The target was a copper chaperone from Chlorobiaceae: MKKEIKVGGMHCPSCEILVSEALEALDGVQKAQASHQCGVVEVEYDPAKIDDEVMKRAIEGEGYTVAG

The starting binder was a 126-residue nanobody, numbered sequentially along its chain: EVQLQASGGGLVQAGGSLRLSCAASGRTSIIAVMAWFRQAPGKEREFVTAIGMSGGRTSYTDSVKGRFTISRDNAKNTVYLEMNSLKPEDTAVYYCATFVPGAKPRSSGNGYADYWGQGTQVTVSS

Modelled complex:
Amino acid sequence: MKKEIKVGGMHCPSCEILVSEALEALDGVQKAQASHQCGVVEVEYDPAKIDDEVMKRAIEGEGYTVAG
Amino acid sequence: EVQLQASGGGLVQAGGSLRLSCAASGRTSIIAVMAWFRQAPGKEREFVTAIGMSGGRTSYTDSVKGRFTISRDNAKNTVYLEMNSLKPEDTAVYYCATFVPGAKPRSSGNGYADYWGQGTQVTVSS
Repeated sequence: MKKEIKVGGMHCPSCEILVSEALEALDGVQKAQASHQCGVVEVEYDPAKIDDEVMKRAIEGEGYTVAG
Repeated sequence: EVQLQASGGGLVQAGGSLRLSCAASGRTSIIAVMAWFRQAPGKEREFVTAIGMSGGRTSYTDSVKGRFTISRDNAKNTVYLEMNSLKPEDTAVYYCATFVPGAKPRSSGNGYADYWGQGTQVTVSS
């Protein structure tokens, strides 16, 4: 399943790596690609293993905001 | 509580090569991303390249793609920047920097990275 999550506070490509690798470390996330220019992260995940709230908390745990 | 030591800068002719190192010490287990930034005289500090310490994901600014390579040695908590085909416009102070999980709110104006090294001068003569 694919989803685009809106993320605030990413200012450079290092932030993209931080967010992308934090999400890819989660069980159930297959691929993540953050874009600081677009302010989003695109995520491929297995909804049987992980839900939106877990992914949101992982992003917020890195010091970023998730917009509804 | 992360200290960064950048080294390897110097003077080189255009077309030449240099290898920079950034060694981290202190609480290095919390480092998630290590990056290189540079600042030329009269310009703002700009992103050059970064590498993820867990997944090895890399990113490069467009002007250095194909010429610069970032790599890591996680056992030594060190990243390297191999700079090839150097141009005079690459002249700058090169800073290494780190990003750590949850260290600070990133939307509050704390800048780009959580910890910064002192920098190492790279000068490319024509």

The target's site comprised a helix bearing Pro13, Ser14, the hydrophobic Ile17 and Leu18, and the acidic Glu21 and Glu24, together with loops around His11 and Gly63. Binder Val33 in CDR1 and framework Phe47 rested on the helix, CDR2 gathered around target Glu21, and CDR3 reached the loops. None of these binders was made or assayed; all structures and outcomes were computed.

## Variant 1

p.Gly52Glu + p.Gly55Trp + p.Lys104Asn + p.Pro105Asn — predicted call: worse than the starting design. No reliable complex emerged. Both CDR2 glycines had lain beside target Glu21, Gly55 bonding to it through its backbone, so a like charge and a bulky indole may have been unwelcome there.

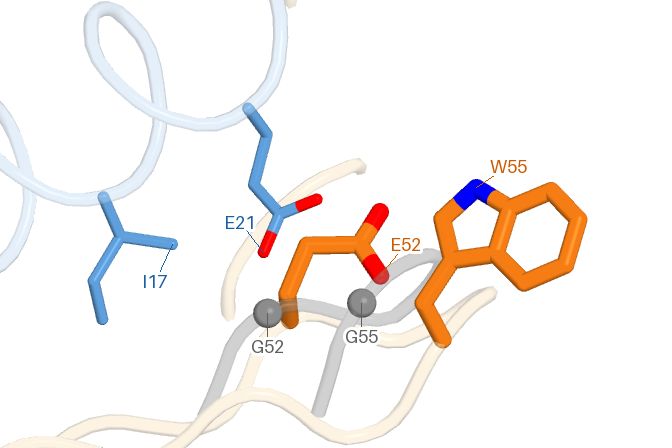
Replacements p.Gly52Glu + p.Gly55Trp near target Ile17 and Glu21, with old side chains gray, new ones orange and target residues blue. Only one of the repeated predictions is pictured each time, with dashes for its possible hydrogen bonds; a bond that most other predictions lack is treated as absent in the text.

## Variant 2

Note: p.Gly55Lys + p.Arg57Ser + p.Pro105Lys + p.Arg106Ala was expected to leave the complex about as stable as before. Binder position 57 lost its salt bridge to target Glu24, and position 106 its hold on the loops. The new lysines may have compensated, since Lys55 lay against target Glu21 and Glu24 while Lys105 reached Glu62, Gly63 and Tyr64.

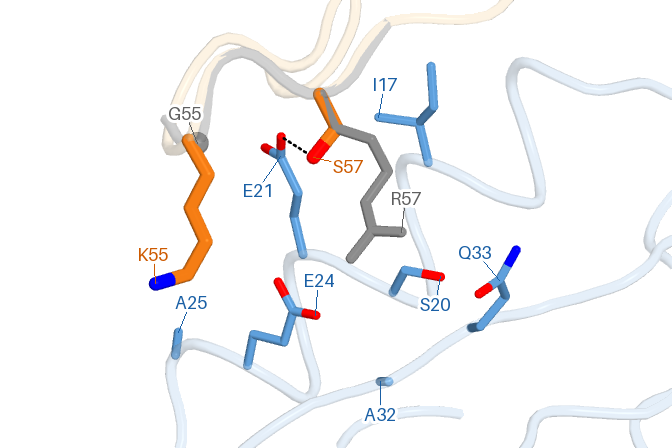
Replacements p.Arg57Ser + p.Gly55Lys near target Ile17, Glu21 and Glu24.

## Variant 3

With p.Ser54Trp + p.Thr58Leu + p.Gly102Asp + p.Ser107Thr, predicted binding stayed about where it was. In CDR3, Asp102 added a main-chain hydrogen bond with target Gly63, but binder Arg106 lost one to target His11, suggesting an even exchange.

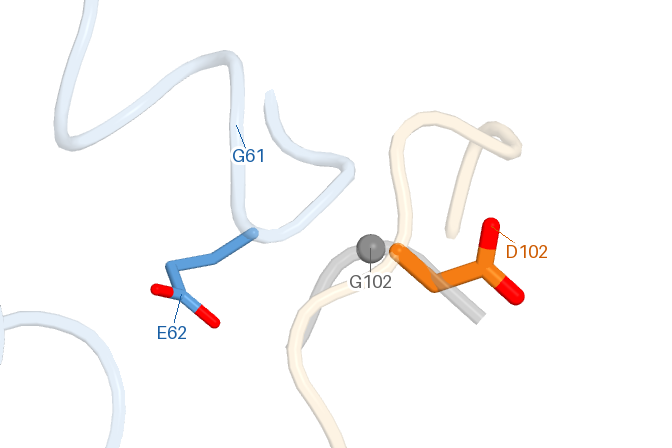
Replacement p.Gly102Asp beside target Gly61 and Glu62.

## Variant 4

p.Ala50Leu + p.Gly56Ala + p.Ser59Ala + p.Phe99Gln — computed call: worse. The binder could not be placed with confidence. Its Ala50 and Phe99 had both rested on target Ser14, and its Gly56 had bonded to target Glu21. Crowding in CDR2 or the loss of a nonpolar CDR3 contact were plausible causes.

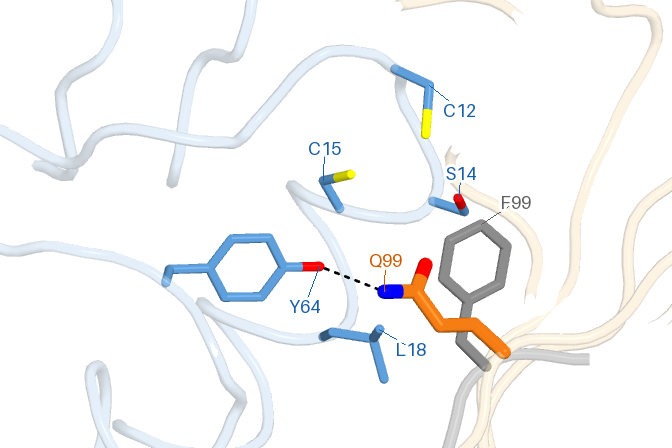
Replacement p.Phe99Gln among target Cys12, Ser14 and Leu18.

## Variant 5

Note: p.Gly52Tyr + p.Met53Asn + p.Ser54Val + p.Ser107Asn was expected to weaken the complex. Its geometry remained uncertain. Valine lacked the hydroxyl through which binder Ser54 had bonded to target Glu21, and tyrosine at 52 may have been too large for the space beside the helix.

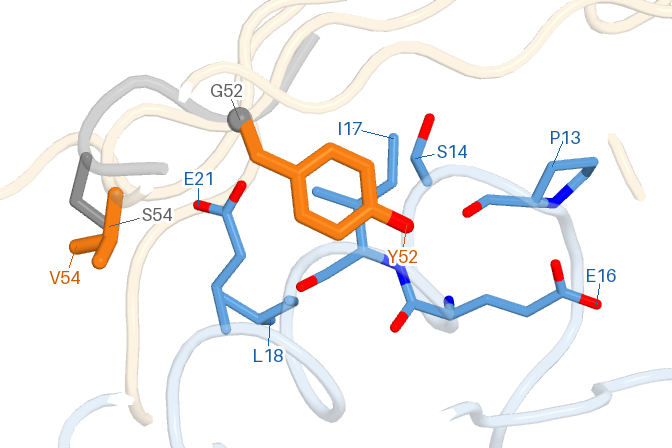
Replacements p.Gly52Tyr + p.Ser54Val, laid onto the earlier pose, near target Ile17 and Glu21.

## Variant 6

When it came to p.Ala35Ile + p.Ala50Trp + p.Gly52Lys + p.Pro101His, modelled binding got worse. Three small binder residues near target Ser14 and Ile17 grew at once. They may have held the helix away, although there was no dependable structure to confirm this.

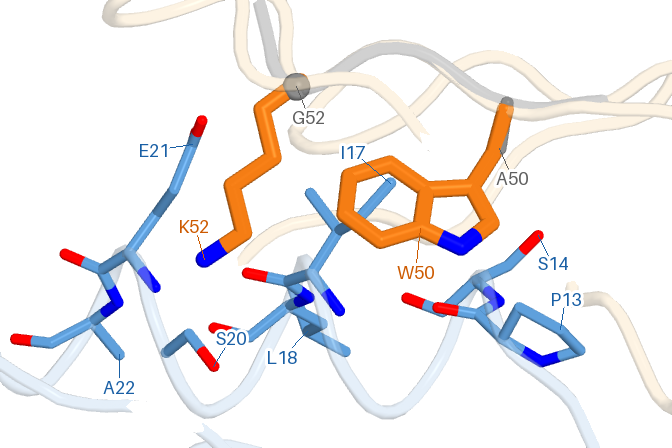
Replacements p.Ala50Trp + p.Gly52Lys, superposed on the earlier pose, near target Ser14, Ile17 and Glu21.

## Variant 7

p.Gly52Val + p.Gly55Ile + p.Ser59Thr + p.Tyr112Leu — predicted call: worse. Again no convincing arrangement appeared. Beta-branched residues permit fewer backbone conformations than glycine, so two in place of CDR2 glycines may have distorted the turn around target Glu21.

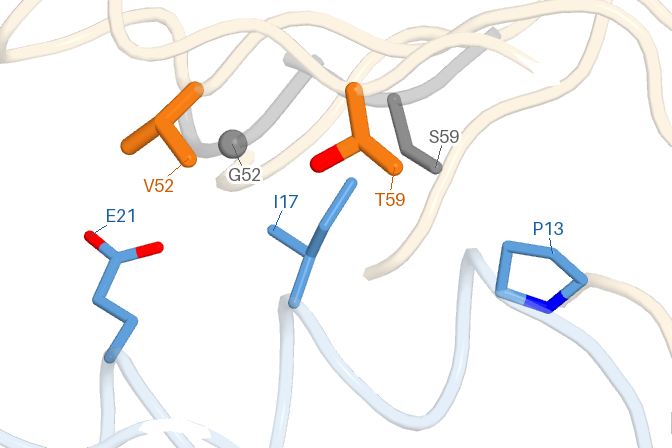
Replacements p.Ser59Thr + p.Gly52Val near target Pro13, Ile17 and Glu21.

## Variant 8

Note: p.Gly55Arg + p.Phe99Leu + p.Pro101Leu + p.Pro105Asp was expected to strengthen the complex. In CDR2, Arg55 kept the backbone bond to target Glu21, while its long cationic side chain lay along both helix glutamates and formed a salt bridge with Glu24. Leu99 met target Ser14, Cys15 and Leu18, where phenylalanine had met Cys12 and Ser14.

Binder Leu101 and Asp105 only grazed the target, but removing two prolines may have let CDR3 settle differently, as its Ala103 gained a main-chain bond with target Gly63. No replacement could be credited alone, and all four passed into the running best.

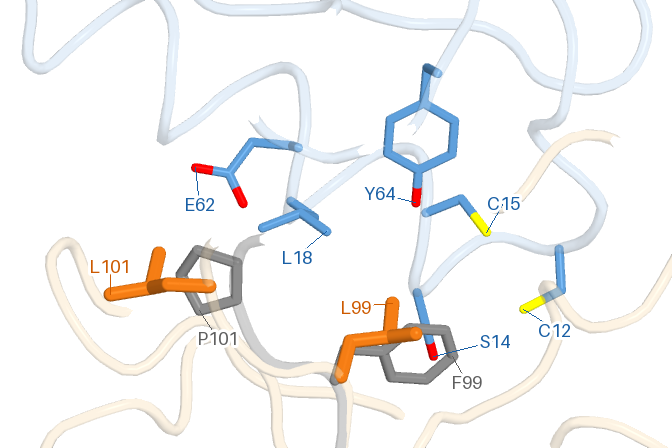
Replacements p.Phe99Leu + p.Pro101Leu near target Ser14, Cys15, Leu18 and Glu62.

## Variant 9

With p.Gly52Lys + p.Gly56Leu + p.Leu101Arg + p.Arg106Leu, predicted binding got far worse. No trustworthy pose was found. Two CDR2 glycines beside target Glu21 had acquired bulk, and binder Arg106, which had spanned target His11 and Glu62 to Tyr64, was gone. Both halves of the interface may have suffered.

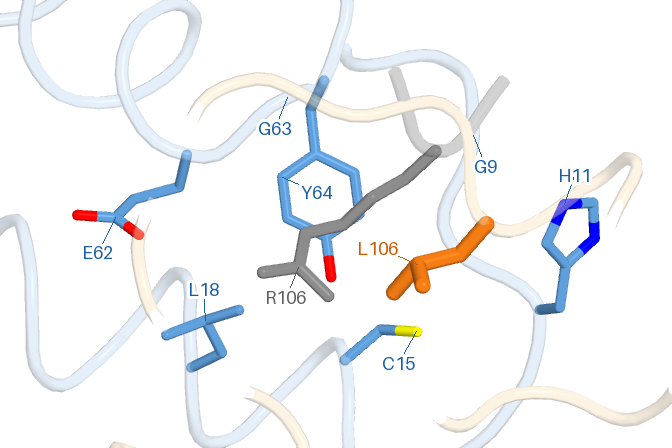
Replacement p.Arg106Leu, laid onto the earlier pose, near target His11, Glu62 and Tyr64.

## Variant 10

p.Leu101Pro + p.Gly102Asn + p.Lys104Glu + p.Asp105Tyr — computed call: worse. Binder Glu104 and Tyr105 found no lasting partner, and Ala103 and Arg106 both lost their main-chain bonds with target Gly63. Restoring a proline while removing the adjacent glycine may have pulled CDR3 out of register.

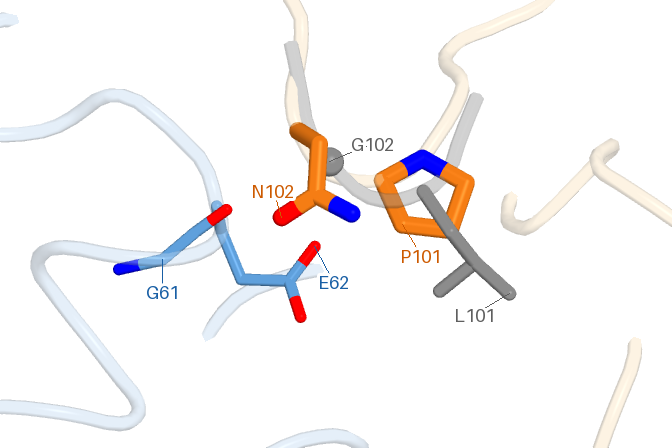
Replacements p.Gly102Asn + p.Leu101Pro beside target Gly61 and Glu62.

## Variant 11

Note: p.Arg55His + p.Thr58Phe + p.Val100Arg + p.Arg106Ser was expected to weaken the complex greatly. His55, shorter than arginine and mostly neutral, stayed on target Glu21 but lost Glu24. Ser106 retained none of the arginine's contacts with the target loops. Binder Phe58 and Arg100 remained peripheral and apparently offered little in return.

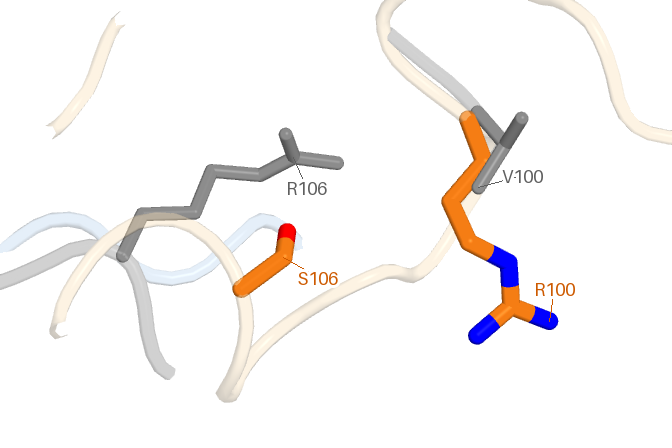
Replacements p.Arg106Ser + p.Val100Arg, with the old binder laid onto the new pose and no target residue close enough to draw.

## Variant 12

As for p.Ala32Leu + p.Ile51Arg + p.Val100Ile + p.Gly111Glu, modelled binding stayed roughly level. Leu32 in CDR1 made a hydrophobic contact with target Leu18, and CDR3 gained a backbone bond to target His11 while losing one to Gly63. These shifts seemed to cancel, and the running best stood.

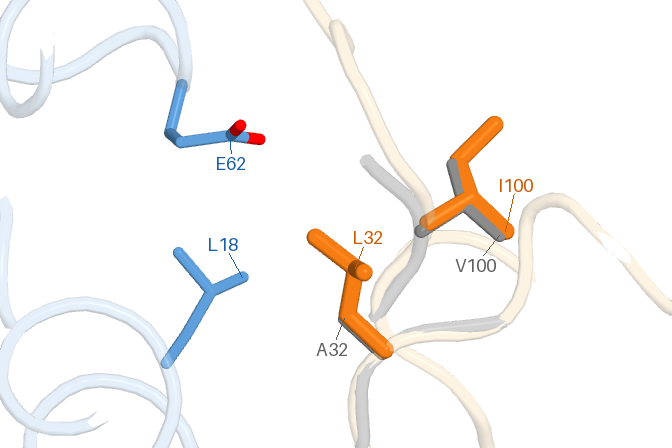
Replacements p.Ala32Leu + p.Val100Ile near target Leu18 and Glu62.

## Variant 13

p.Gly52Ser + p.Leu99Asp + p.Leu101Ser + p.Asp105Tyr — predicted call: worse. Ser52 formed a hydrogen bond to target Glu21, but binder Arg55 and Gly56 lost their backbone bonds to that residue. Asp99 bonded to target Ser14 in place of leucine's broader packing. Putting a carboxylate beside the target's nonpolar Leu18 probably carried a desolvation cost.

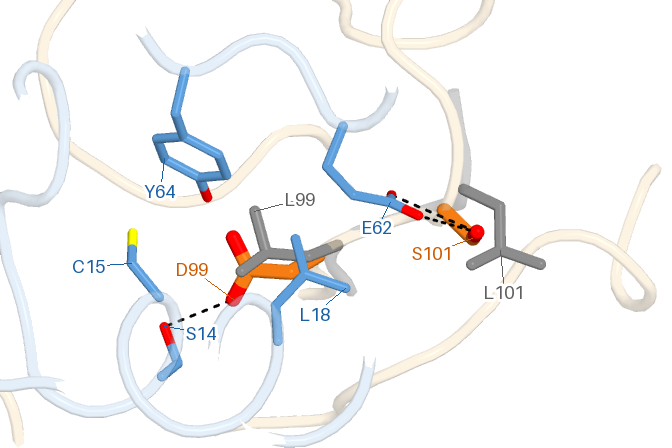
Replacements p.Leu99Asp + p.Leu101Ser near target Ser14, Cys15, Leu18 and Glu62.

## Variant 14

Note: p.Ser59Ile + p.Leu101Ile + p.Gly102Arg + p.Arg106Trp was expected to weaken the complex severely. The binder had no well-defined placement. Its Gly102 and Arg106 had both bonded to target Glu62, and a long side chain at the first or a rigid ring at the second may have spoiled that fit.

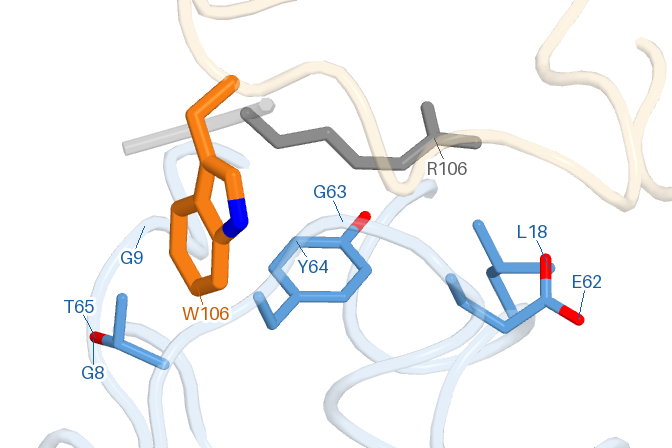
Replacement p.Arg106Trp, superposed on the earlier pose, near target Glu62, Gly63 and Tyr64.

## Variant 15

With p.Gly52Arg + p.Arg55Gly + p.Val100Ile + p.Tyr112Arg, computed binding got worse. Arg52 lay against target Ile17 and Glu21, but binder position 55 disengaged, and its neighbours Ser54 and Gly56 each lost a bond to target Glu21. A new salt bridge from binder Arg57 to that glutamate apparently could not make up the loss. Arg112 preserved the tyrosine's contacts with target His11 and Cys12.

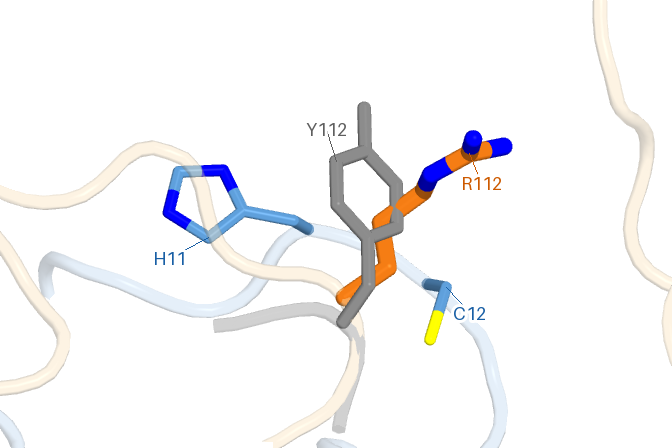
Replacement p.Tyr112Arg beside target His11 and Cys12.

## Variant 16

p.Arg55Lys + p.Val100Leu + p.Ala103Val + p.Gly111Trp — predicted call: no appreciable difference. Lys55 lost the salt bridge but still lay along target Glu21 and Glu24, and Val103 kept the main-chain bond with target Gly63. Either long cation thus seemed acceptable at 55, though the running best retained arginine.

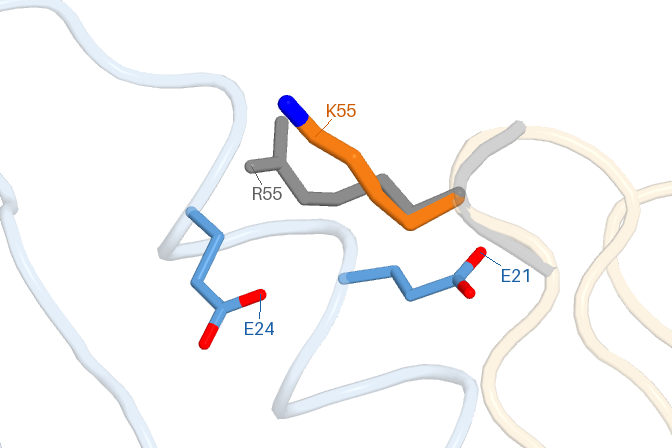
Replacement p.Arg55Lys beside target Glu21 and Glu24.

## Variant 17

Note: p.Ala32Gly + p.Ser54Lys + p.Ser107Asn + p.Gly111Ser was expected to strengthen the complex. Two marginal CDR3 positions became engaged: the amide of Asn107, reaching farther than serine, bonded to the backbone of target Gly9, and Ser111 settled against target His11. Lys54 gave up a side-chain bond to target Glu21 but kept the backbone one, and its charge may have suited the acidic surroundings. Gly32 remained peripheral. All four replacements were carried forward.

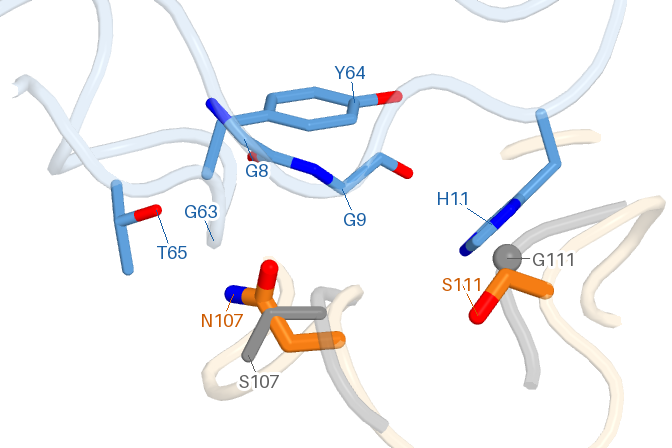
Replacements p.Ser107Asn + p.Gly111Ser near target Gly9, His11 and Thr65.

## Variant 18

When it came to p.Ser59Ile + p.Val100Ile + p.Asn110Tyr + p.Tyr112Glu, predicted binding got better. In CDR2, serine at 59 had rested only on target Ile17, whereas isoleucine covered Pro13, Glu16 and Ile17, plausibly burying more nonpolar surface. The same replacement had appeared in variant 14, where its companions may have masked any benefit. Binder Ile100 and Tyr110 added no firm contact, and Glu112 kept target Cys12 but released His11. This variant became the running best.

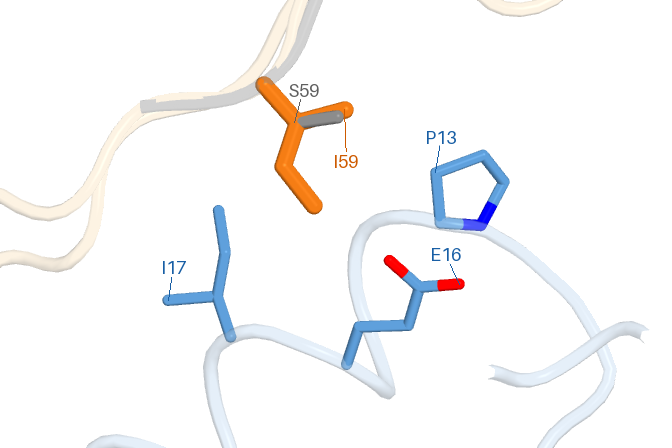
Replacement p.Ser59Ile near target Pro13, Glu16 and Ile17.

## Variant 19

p.Ile59Ser + p.Leu101Tyr + p.Asn107Gly + p.Ser111Asp — computed call: worse. Ser59 retreated to target Ile17 alone, and Gly107 lost both the bond to target Gly9 and the contact with Thr65. Tyr101 gained packing against target Leu18, apparently too little to compensate. The result was consistent with roles for binder Ile59 and Asn107, without separating them.

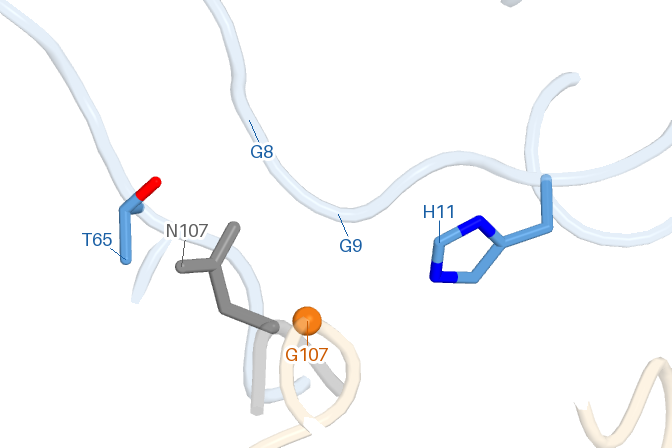
Replacement p.Asn107Gly near target Gly9, His11 and Thr65.

## What the predictions favored

Variant 18 was the best overall, predicted to be far better than the start, with a moderately confident interface: EVQLQASGGGLVQAGGSLRLSCAASGRTSIIGVMAWFRQAPGKEREFVTAIGMKRGRTIYTDSVKGRFTISRDNAKNTVYLEMNSLKPEDTAVYYCATLILGAKDRNSGYSEADYWGQGTQVTVSS

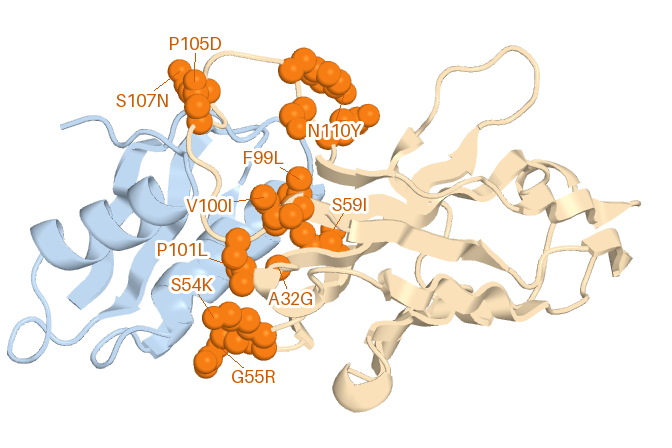
The whole final complex, with the target pale blue, the binder pale orange and side chains differing from the start as orange spheres.

At the acidic end of the target helix, the predictions favored a CDR2 backbone bonded to target Glu21 through binder positions 55 to 57, with Gly56 between two long cations, here arginines paired with target Glu24. Along the rest of the helix they favored nonpolar side chains, namely binder Val33, Phe47, Ile59 and Leu99. At the target loops they favored backbone bonds from binder positions 102, 103 and 109, the long reach of Arg106, and an amide at 107 directed at target Gly9.

The predictions disfavored replacing binder Gly52, since every variant that did so fared worse, whatever the size or charge introduced. Polar residues at 99 and larger ones at 50 or 56 also appeared only in poorer variants. Losing Arg106 accompanied the largest declines, and was tolerated only when Lys105 took over some of its contacts. Because replacements always came in groups, each of these preferences remained an inference.